Engineer: The target is an HTH arsR-type domain-containing protein, or possibly one domain of it, and the binder is an antibody Fv.

Target sequence: MVPLYQAKTELFRALGNPVRIRVLELLYDSPKPVHRLLAEIPIEGSRLSQQLGILRGAGLVTARRDGNTVEYALSTGEVAELMATARRILAHLATGQEELLAELRVERAS

Starting design: VH: QVQLVQSGAEVKKPGASVKVSCKGSGYTFTDHYLHWVRQAPGQRLEWIGEIDPKNGKTKYNQKFKGRVTLTVDISASTAYMELSSLRSEDTAVYYCAREEVFPLILTIAIWGQGTLVTVSS VL: DVVMTQSPLSLPVTPGEPASISCRSSQSLVNLSGFNALNWYLQKPGQSPQLLIYGASNRASGVPDRFSGSGSGTDFTLKISRVEAEDVGVYYCMQSSHDPFTFGQGTKVEIK

This is the structural model for those sequences.
């Protein structure tokens, strides 16, 4: 049995790539066909294929048939919530930086 | 391991029907479309149709529409192909095959062992 | 229907030498997503077909790297860099871009 903190580590390793994060962000509100992902992420198809394989192997996305083409979706709503939570964390950190910068500007003026 | 095991050879007379079974094992049956393909002696492979086992939705090659019916029994992890109004030119090996969805494209990947159907007077 | 034309239809080879099989389609095989859904299969004597190459150039799992696929649009090639005795059989191209899926005539590769 793998301890939960190690399982969490592997989950975050699967997320730790800018292409993979960008894919999850594009899938946040709806499934997308693979050509839509390539339109938004200007990399070679072979590189996108590798990253989609990693996400699929990690259980973060599903690939399914749409007509004769491939469509991707987030595997669960919890993946969408994780992306939303990450966005909220970054917004909080940015607010703290703005407050610090404002305080530093006041110190210089005085 | 993933396997597709088909029913045994059949001999039929013209005008009869045949129903070939295809049992899937080693994977989640409803996660993959199944396709049917035939190969008449000395002829190329010919796609018959496909079925989504999740909901029973089918698509047929127009050459067989009206004579072919694809079905599934999810509880038995088994797909069926029924071909009616048989003619001598329907003599062929009939394959079921599992679709694989690769990252950028889909295709037929894993094949059953084939079922010889012979139509003769 | 998209017509798939293979050449040659018969290919006797000497073990250790290269082999090349051509497949031409009557229509472009670039699918709606911009990829060539052209696939290659080998049917060894007495066996079911097995997938070798998908999407024109991607080797299926377990396929030796002496097999390679290339091409785009309407013209595709399968190459075997060094033919081995176990490579004998009939090779088929198949397109999965357009309904219905269609196969080439097959190329019978045999040892001379």
């Amino acid at each position: 049995m793998v301890p939960l903190y190690q399982a969490k580590t592997e989950l975050f390793r699967a997320l730790g790539n800018p292409v993979r994060i960008r894919v999850l962000e594009l899938l946040y509100d709806s499934p997308k066909p693979v050509h839509r992902l390539l339109a938004e992420i200007p990399i070679e198809g072979s590189r996108l294929s590798q990253q989609l394989g990693i996400l699929r192997g990690a259980g973060l996305v599903t690939a399914r048939r749409d007509g004769n083409t491939v469509e991707y979706a987030l595997s669960t709503g919890e993946v969408a919530e994780l992306m939303a939570t990450a966005r909220r964390i970054l917004a909080h950190l940015a607010t703290g930086q703005e407050e610090l910068l404002a305080e530093l500007r006041v110190e210089r003026a005085s | 391991q993933v396997q597709l095991v088909q029913s045994g050879a059949e001999v039929k007379k013209p005008g009869a029907s045949v129903k070939v079974s295809c049992k899937g094992s080693g994977y989640t049956f409803t996660d993959h479309y199944l396709h049917w393909v035939r190969q008449a002696p000395g002829q190329r492979l010919e796609w018959i149709g496909e079925i989504d086992p999740k909901n029973g939705k089918t698509k047929y090659n127009q050459k067989f529409k009206g004579r072919v019916t694809l079905t599934v029994d999810i509880s038995a992890s088994t797909a069926y192909m029924e071909l009616s109004s048989l003619r001598s030119e329907d003599t062929a090996v009939y394959y079921c095959a599992r679709e694989e969805v690769f990252p950028l494209i889909l295709t037929i990947a894993i094949w059953g062992q084939g079922t010889l159907v012979t139509v003769s007077s | 229907d998209v017509v798939m034309t293979q050449s040659p239809l018969s290919l006797p080879v000497t073990p250790g030498e290269p082999a090349s099989i051509s497949c031409r389609s009557s229509q472009s095989l670039v699918n709606l997503s911009g990829f060539n859904a052209l696939n290659w299969y080998l049917q060894k004597p007495g066996q079911s077909p097995q997938l070798l190459i998908y999407g024109a150039s991607n080797r299926a799992s377990g396929v030796p790297d002496r097999f390679s696929g290339s091409g785009s649009g309407t013209d595709f090639t399968l190459k075997i860099s060094r033919v081995e005795a176990e490579d004998v059989g009939v090779y088929y191209c198949m397109q999965s871009s357009h309904d219905p899926f269609t196969f080439g005539q097959g190329t019978k590769v045999e040892i001379k």

Where is the site?

Analyst: It spans helical residues such as V34, H35, S49 and R56, strand residues including R65 and Y72, and a loop carrying N68. Target residues have no prefix, while H: and L: mark the binder's heavy and light chains, each numbered sequentially. Every structure and binding outcome here comes from computation rather than experiment.

Engineer: The first trial pairs H:Y33Q with L:S97T. Does the binder attach better than before?

Analyst: No, it is predicted to attach about as before. Glutamine in CDR-H1 rests against R65, as the tyrosine does. In CDR-L3, threonine turns a glancing contact with N68 into a hydrogen bond through its own backbone, and H:L104 gains contact with V34. These additions bring no net benefit, so the starting design stays.

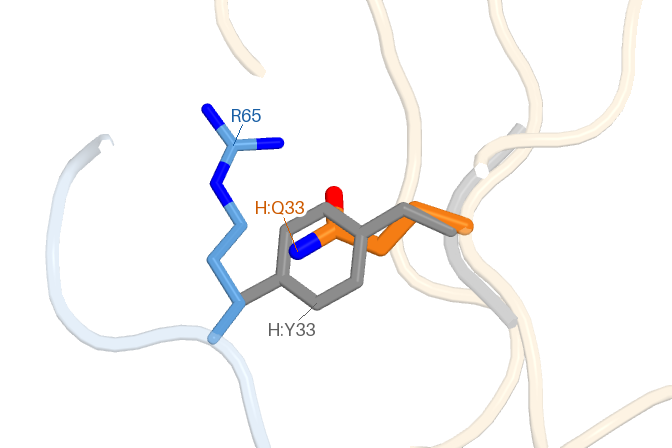
H:Y33Q beside R65, with the old side chain gray, the new one orange and target residues blue. Each close-up shows one of several predicted models, with close polar atoms joined by dashes; the text follows the consensus of the predictions, so the two can differ.

Engineer: Should I expect H:F102L to leave binding intact, or change it?

Analyst: Expect it to stay intact. This CDR-H3 residue only brushes R56, V70 and Y72, whether phenylalanine or leucine, which suggests the ring contributes little. H:V101 picks up R64 and H:L106 picks up V70, but the edit is not kept.

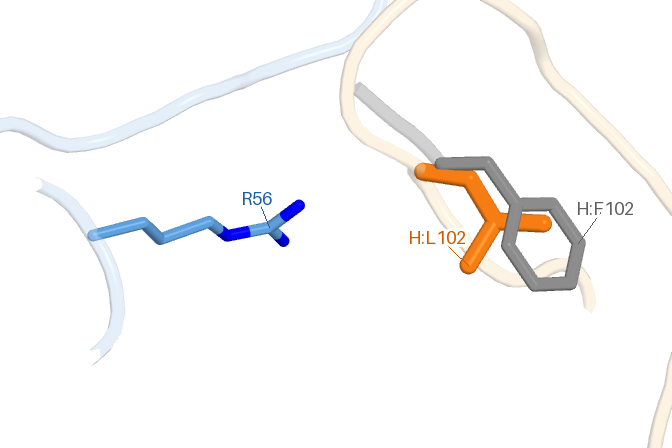
H:F102L beside target R56.

Engineer: Characterise the binding outcome of H:Y33D.

Analyst: Severely impaired binding is predicted. Tyrosine lies against R65, whereas the aspartate variant cannot be placed reliably on the target. An acid near arginine may look attractive, but H:E50 and H:E99 already form salt bridges with R65. Since glutamine is tolerated in the first trial, aspartate may be too short or add too much negative charge. Tyrosine stays.

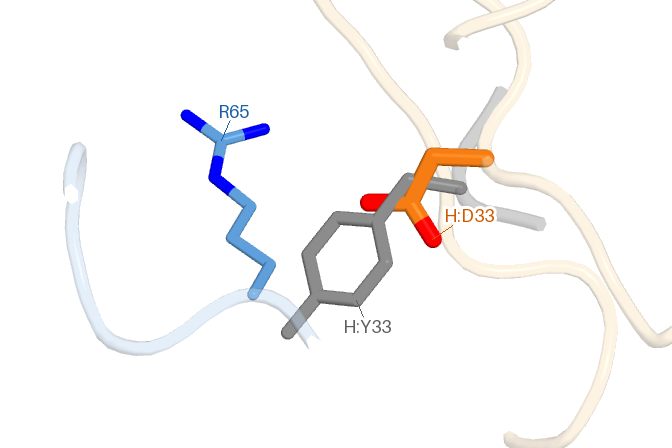
H:Y33D beside target R65.

Engineer: What do L:L32N and L:S33D together do to binding?

Analyst: They strengthen predicted binding. In CDR-L1, L:32 grazes H35 and T69 both before and after. Serine at L:33 simply leans on H35, while aspartate contacts V34 too and hydrogen bonds to both the backbone and side chain of H35. H:L104 also reaches V34. A carboxylate is a good hydrogen bond acceptor, which may explain the gain, though neither edit is tested alone. Both enter the best design so far.

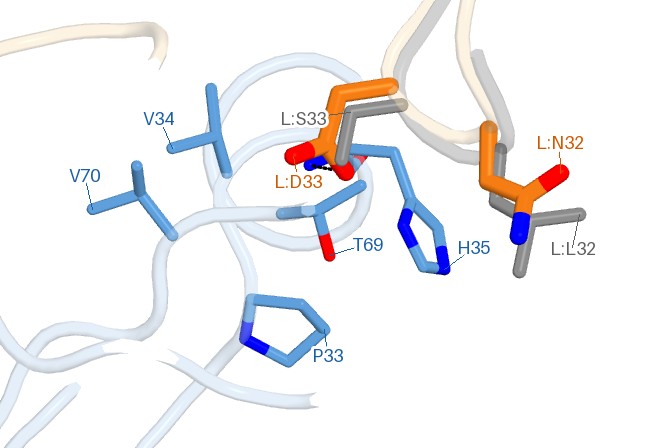
L:S33D and L:L32N with target P33, V34, H35, T69 and V70.

Engineer: After L:D33S with L:F35Y, does that design attach better?

Analyst: No, it is predicted to attach less well. Serine still touches H35 but gives up the hydrogen bonds and V34. Phenylalanine at L:35 sits against V34, L38 and G45, while tyrosine finds no lasting contact, perhaps because its hydroxyl suits that nonpolar patch poorly. H:L104 also loses V34, and L:N31 loses T69. Either edit could be responsible, and neither is kept.

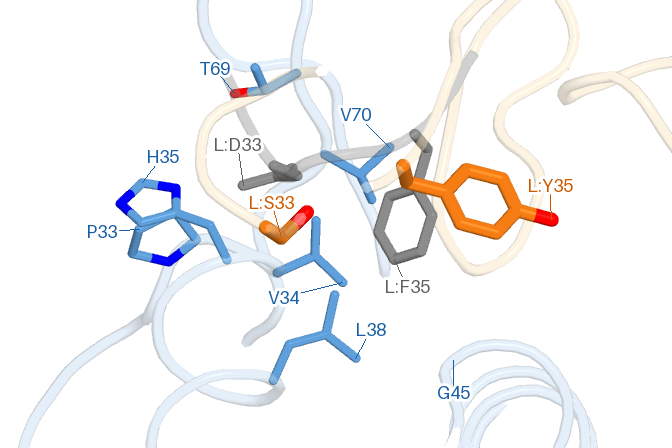
L:D33S and L:F35Y with target residues including V34, H35, L38 and G45.

Engineer: Should H:K59R with L:F101L leave binding intact, or change it?

Analyst: The predicted change is for the worse. Arginine, like lysine, holds a positive charge near R65, so any repulsion remains. Leucine at L:101 loses the phenylalanine's faint touch on N68. CDR-H3 gains contacts with R64 and V70, but CDR-L1 loses some with T69, V34 and G45. The effects of the edits cannot be separated, and both are dropped.

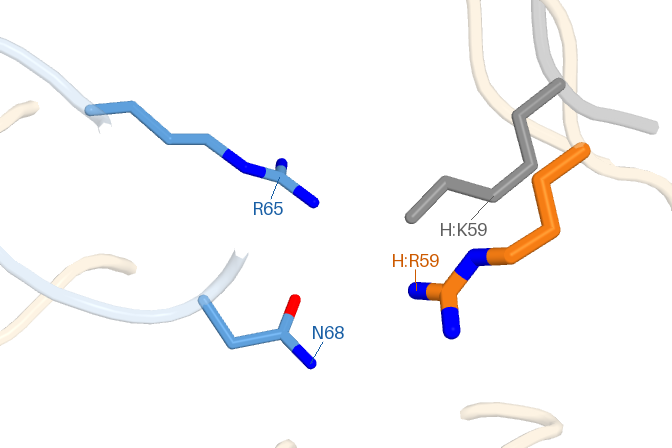
H:K59R with target R65 and N68.

Engineer: How would you characterise H:P103L?

Analyst: Greatly impaired binding, as modelled. This CDR-H3 proline sits against S49, and its backbone hydrogen bonds to Y72. With leucine, no dependable bound arrangement emerges. Proline restricts the backbone, so it may hold the loop in a shape that fits the site. It stays.

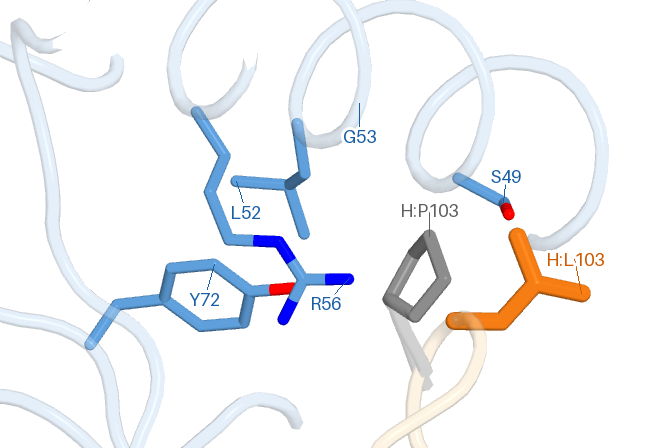
H:P103L laid onto the earlier design's pose, with target S49, L52, G53, R56 and Y72.

Engineer: What does H:L106F do to binding?

Analyst: It strengthens computed binding. Leucine at this CDR-H3 position contacts R65, N68 and T69, while phenylalanine keeps just R65 and N68. The backbone of L:S97 gains a hydrogen bond to N68, and L:F35 loses G45. A flat ring may fit the planar ends of arginine and asparagine better than a branched chain does. H:F106 joins the best design so far.

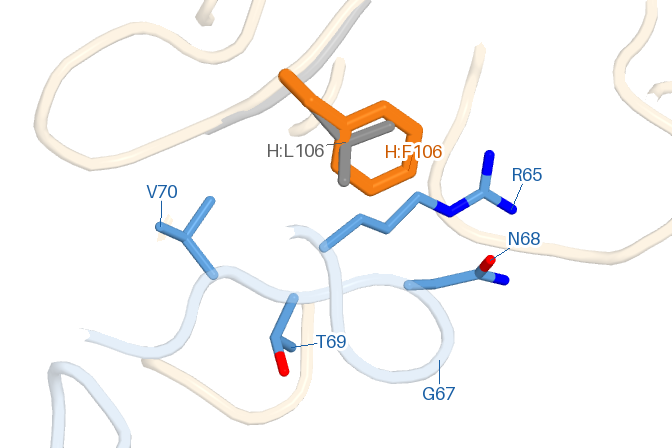
H:L106F with target R65, G67, N68, T69 and V70.

Engineer: Does the binder attach better after L:N32T?

Analyst: No, about as before in the prediction. Threonine skims H35 and T69 just as asparagine does, so the choice between these small polar side chains seems to matter little. Asparagine stays.

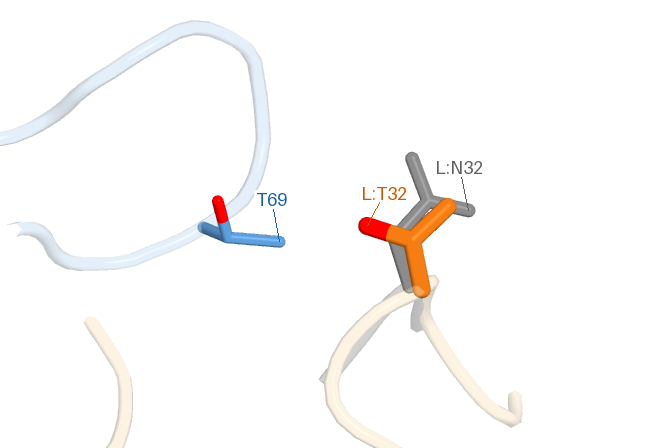
L:N32T beside target T69.

Engineer: Should I expect H:L104Y to change binding?

Analyst: Yes, expect a large change for the worse. Tyrosine keeps leucine's contacts with V34, G45 and S49 and adds a hydrogen bond to the G45 backbone, while L:D99 loses its hydrogen bond to N68. Those contacts do not explain so large a drop, though the bigger side chain may be a strained fit against the helices. Leucine is retained.

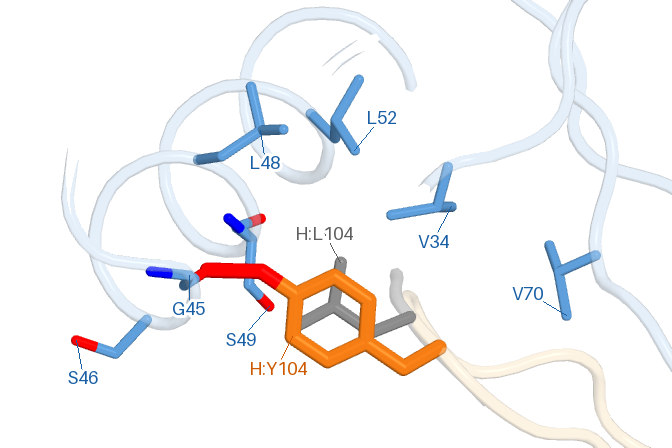
H:L104Y with target residues including V34, G45, S49 and L52.

Engineer: Characterise the outcome of H:F102Y.

Analyst: Predicted binding is unchanged. The added hydroxyl finds no hydrogen bond partner on the target, and the ring remains at the fringe of R56, V70 and Y72. The edit is not carried forward.

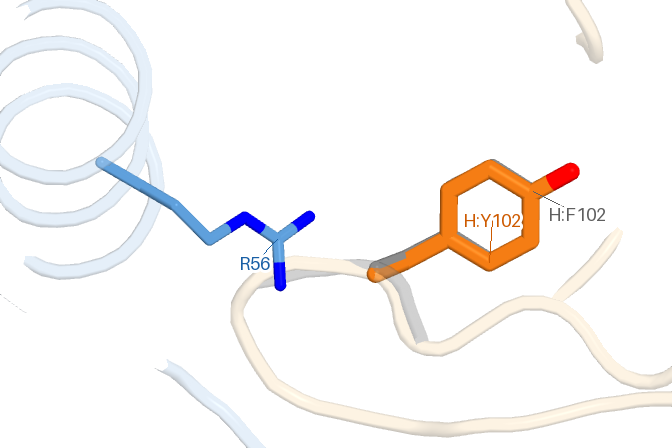
H:F102Y beside target R56.

Engineer: What does H:F106E do to binding?

Analyst: It sharply weakens predicted binding. The ring that lies against R65 and N68 is gone, and the variant's position on the target is too uncertain to read contacts from. Glutamate could in principle pair with R65, but that arginine already has acidic partners, so a nonpolar surface probably serves better here. Phenylalanine stays.

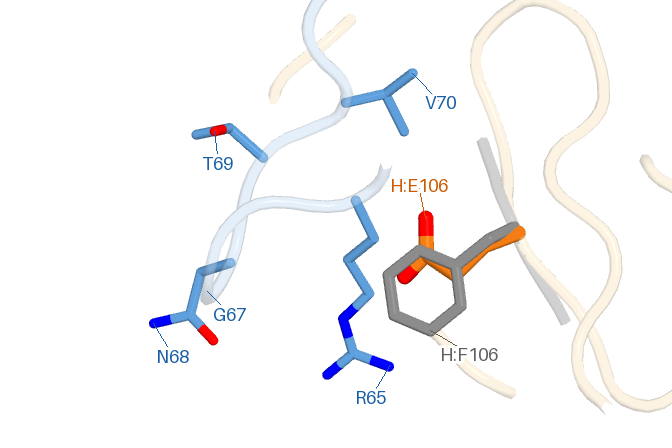
H:F106E with target R65, G67, N68, T69 and V70.

Engineer: With H:F102W, does the binder attach better?

Analyst: No, modelled attachment is about the same. Even tryptophan makes only marginal contact with R56, V70 and Y72, although L:F101 now settles against N68. With leucine, tyrosine and tryptophan all tolerated, this side chain appears to carry little of the interface. The best design so far stands.

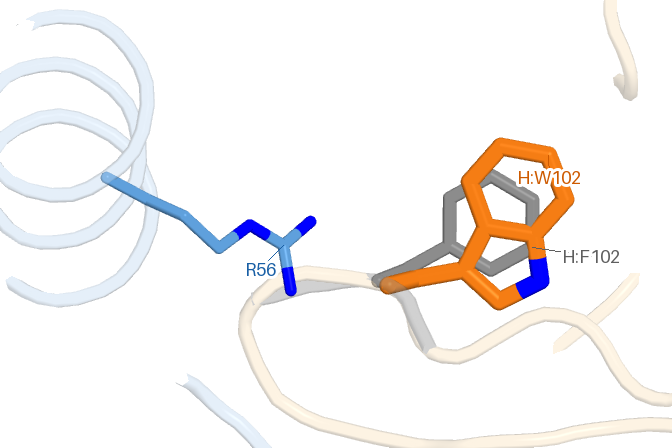
H:F102W beside target R56.

Engineer: Does H:F106T leave binding intact, or change it?

Analyst: It changes predicted binding for the worse. Threonine keeps R65 but no longer reaches N68, and L:D99 loses its hydrogen bond to N68 as well. New contacts from L:N32 to N68 and from L:D33 to the V70 backbone do not compensate. Threonine is probably too small to span R65 and N68 as leucine and phenylalanine do, so it is set aside.

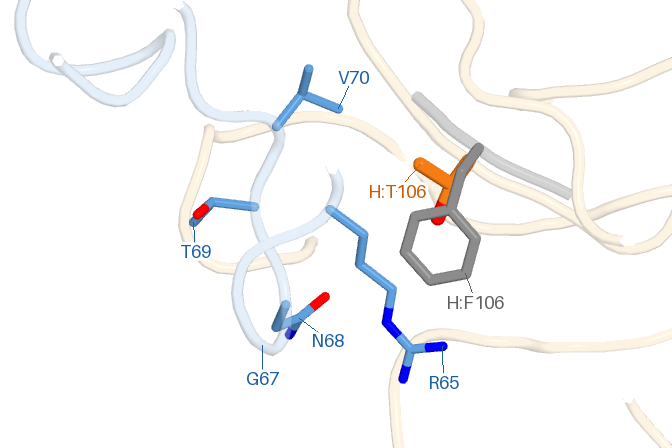
H:F106T with target R65, G67, N68, T69 and V70.

Engineer: Characterise the binding outcome of H:P103F.

Analyst: Heavily impaired binding is predicted. Phenylalanine preserves the S49 contact and the backbone hydrogen bond to Y72, and even adds G53 and R56, so the contacts do not account for the loss. Leucine also fares badly here, which points to a need for proline's rigidity or compact size. Proline remains.

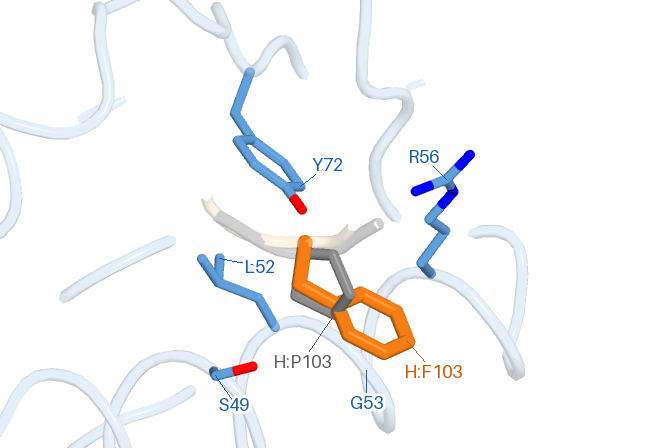
H:P103F with target S49, L52, G53, R56 and Y72.

Engineer: What does L:A37L do to binding?

Analyst: It strengthens modelled binding. Alanine at this CDR-L1 position makes no consistent contact, while leucine reaches N68. L:N31 now lies against N68 and hydrogen bonds to its backbone, and the backbone of L:N32 bonds to N68 too, although L:D99 loses its bond there. The longer side chain may fill a gap and seat the target loop against CDR-L1. L:L37 enters the best design so far.

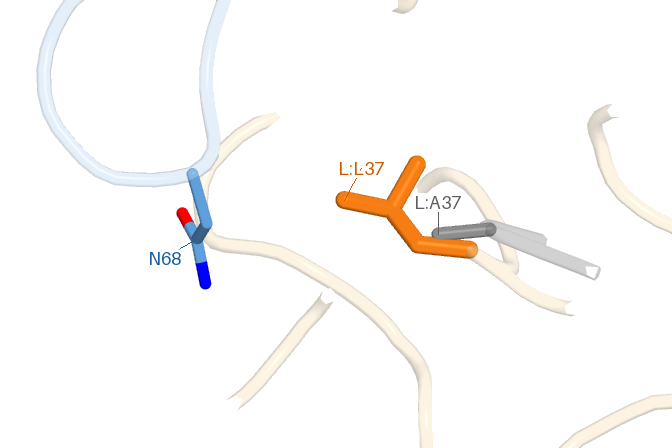
L:A37L beside target N68.

Engineer: Does the binder attach better after L:L37P?

Analyst: No, it is expected to attach less well. Proline loses leucine's contact with N68, and L:N31 loses its hydrogen bond to the N68 backbone. H:E99 no longer presses against R65, nor H:L104 against G45, though L:D99 regains its bond to N68. Like alanine, proline may lack the reach, and it may also distort the backbone. Leucine stays.

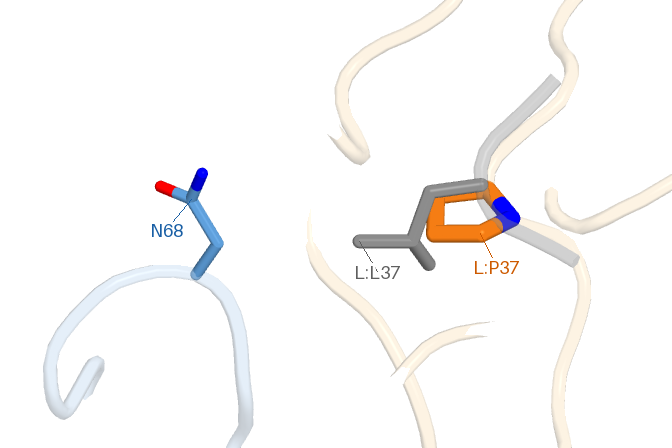
L:L37P beside target N68.

Engineer: Which design is best overall?

Analyst: The one carrying H:L106F, L:L32N, L:S33D and L:A37L. It is predicted to bind far better than the start, and its interface is modelled with confidence.

Its sequence: VH: QVQLVQSGAEVKKPGASVKVSCKGSGYTFTDHYLHWVRQAPGQRLEWIGEIDPKNGKTKYNQKFKGRVTLTVDISASTAYMELSSLRSEDTAVYYCAREEVFPLIFTIAIWGQGTLVTVSS VL: DVVMTQSPLSLPVTPGEPASISCRSSQSLVNNDGFNLLNWYLQKPGQSPQLLIYGASNRASGVPDRFSGSGSGTDFTLKISRVEAEDVGVYYCMQSSHDPFTFGQGTKVEIK

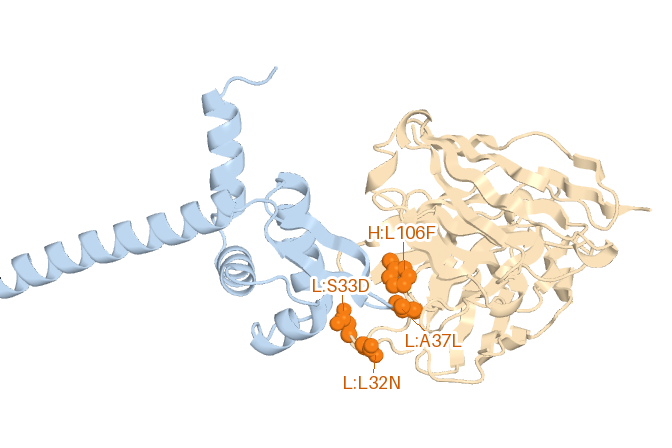
The whole final complex, with the target pale blue, the binder pale orange and side chains that differ from the start as orange spheres.

Engineer: What does this target want from a binder?

Analyst: The predictions favor a binder that surrounds R65 and N68. R65 takes salt bridges from H:E50 and H:E99, with H:Y33 alongside and an aromatic ring at H:106 spanning across to N68. N68 is held by leucine at L:37 and by hydrogen bonds from L:N31, L:N32 and L:S97.

Along the helices, they favor proline at H:103 and leucine at H:104, with H:V101 bonding through its backbone to R56. Aspartate at L:33 pairs with H35, and phenylalanine at L:35 covers V34 and L38, though the evidence for both comes from paired edits. H:102 accepts various bulky side chains, and L:32 tolerates threonine.

They argue against further acids near R65 at H:33 or H:106, a small side chain at H:106, bulky replacements at H:103, tyrosine at H:104 and proline at L:37. Extra contacts alone do not ensure better predicted binding, and each side chain's size, shape and charge appear to matter more.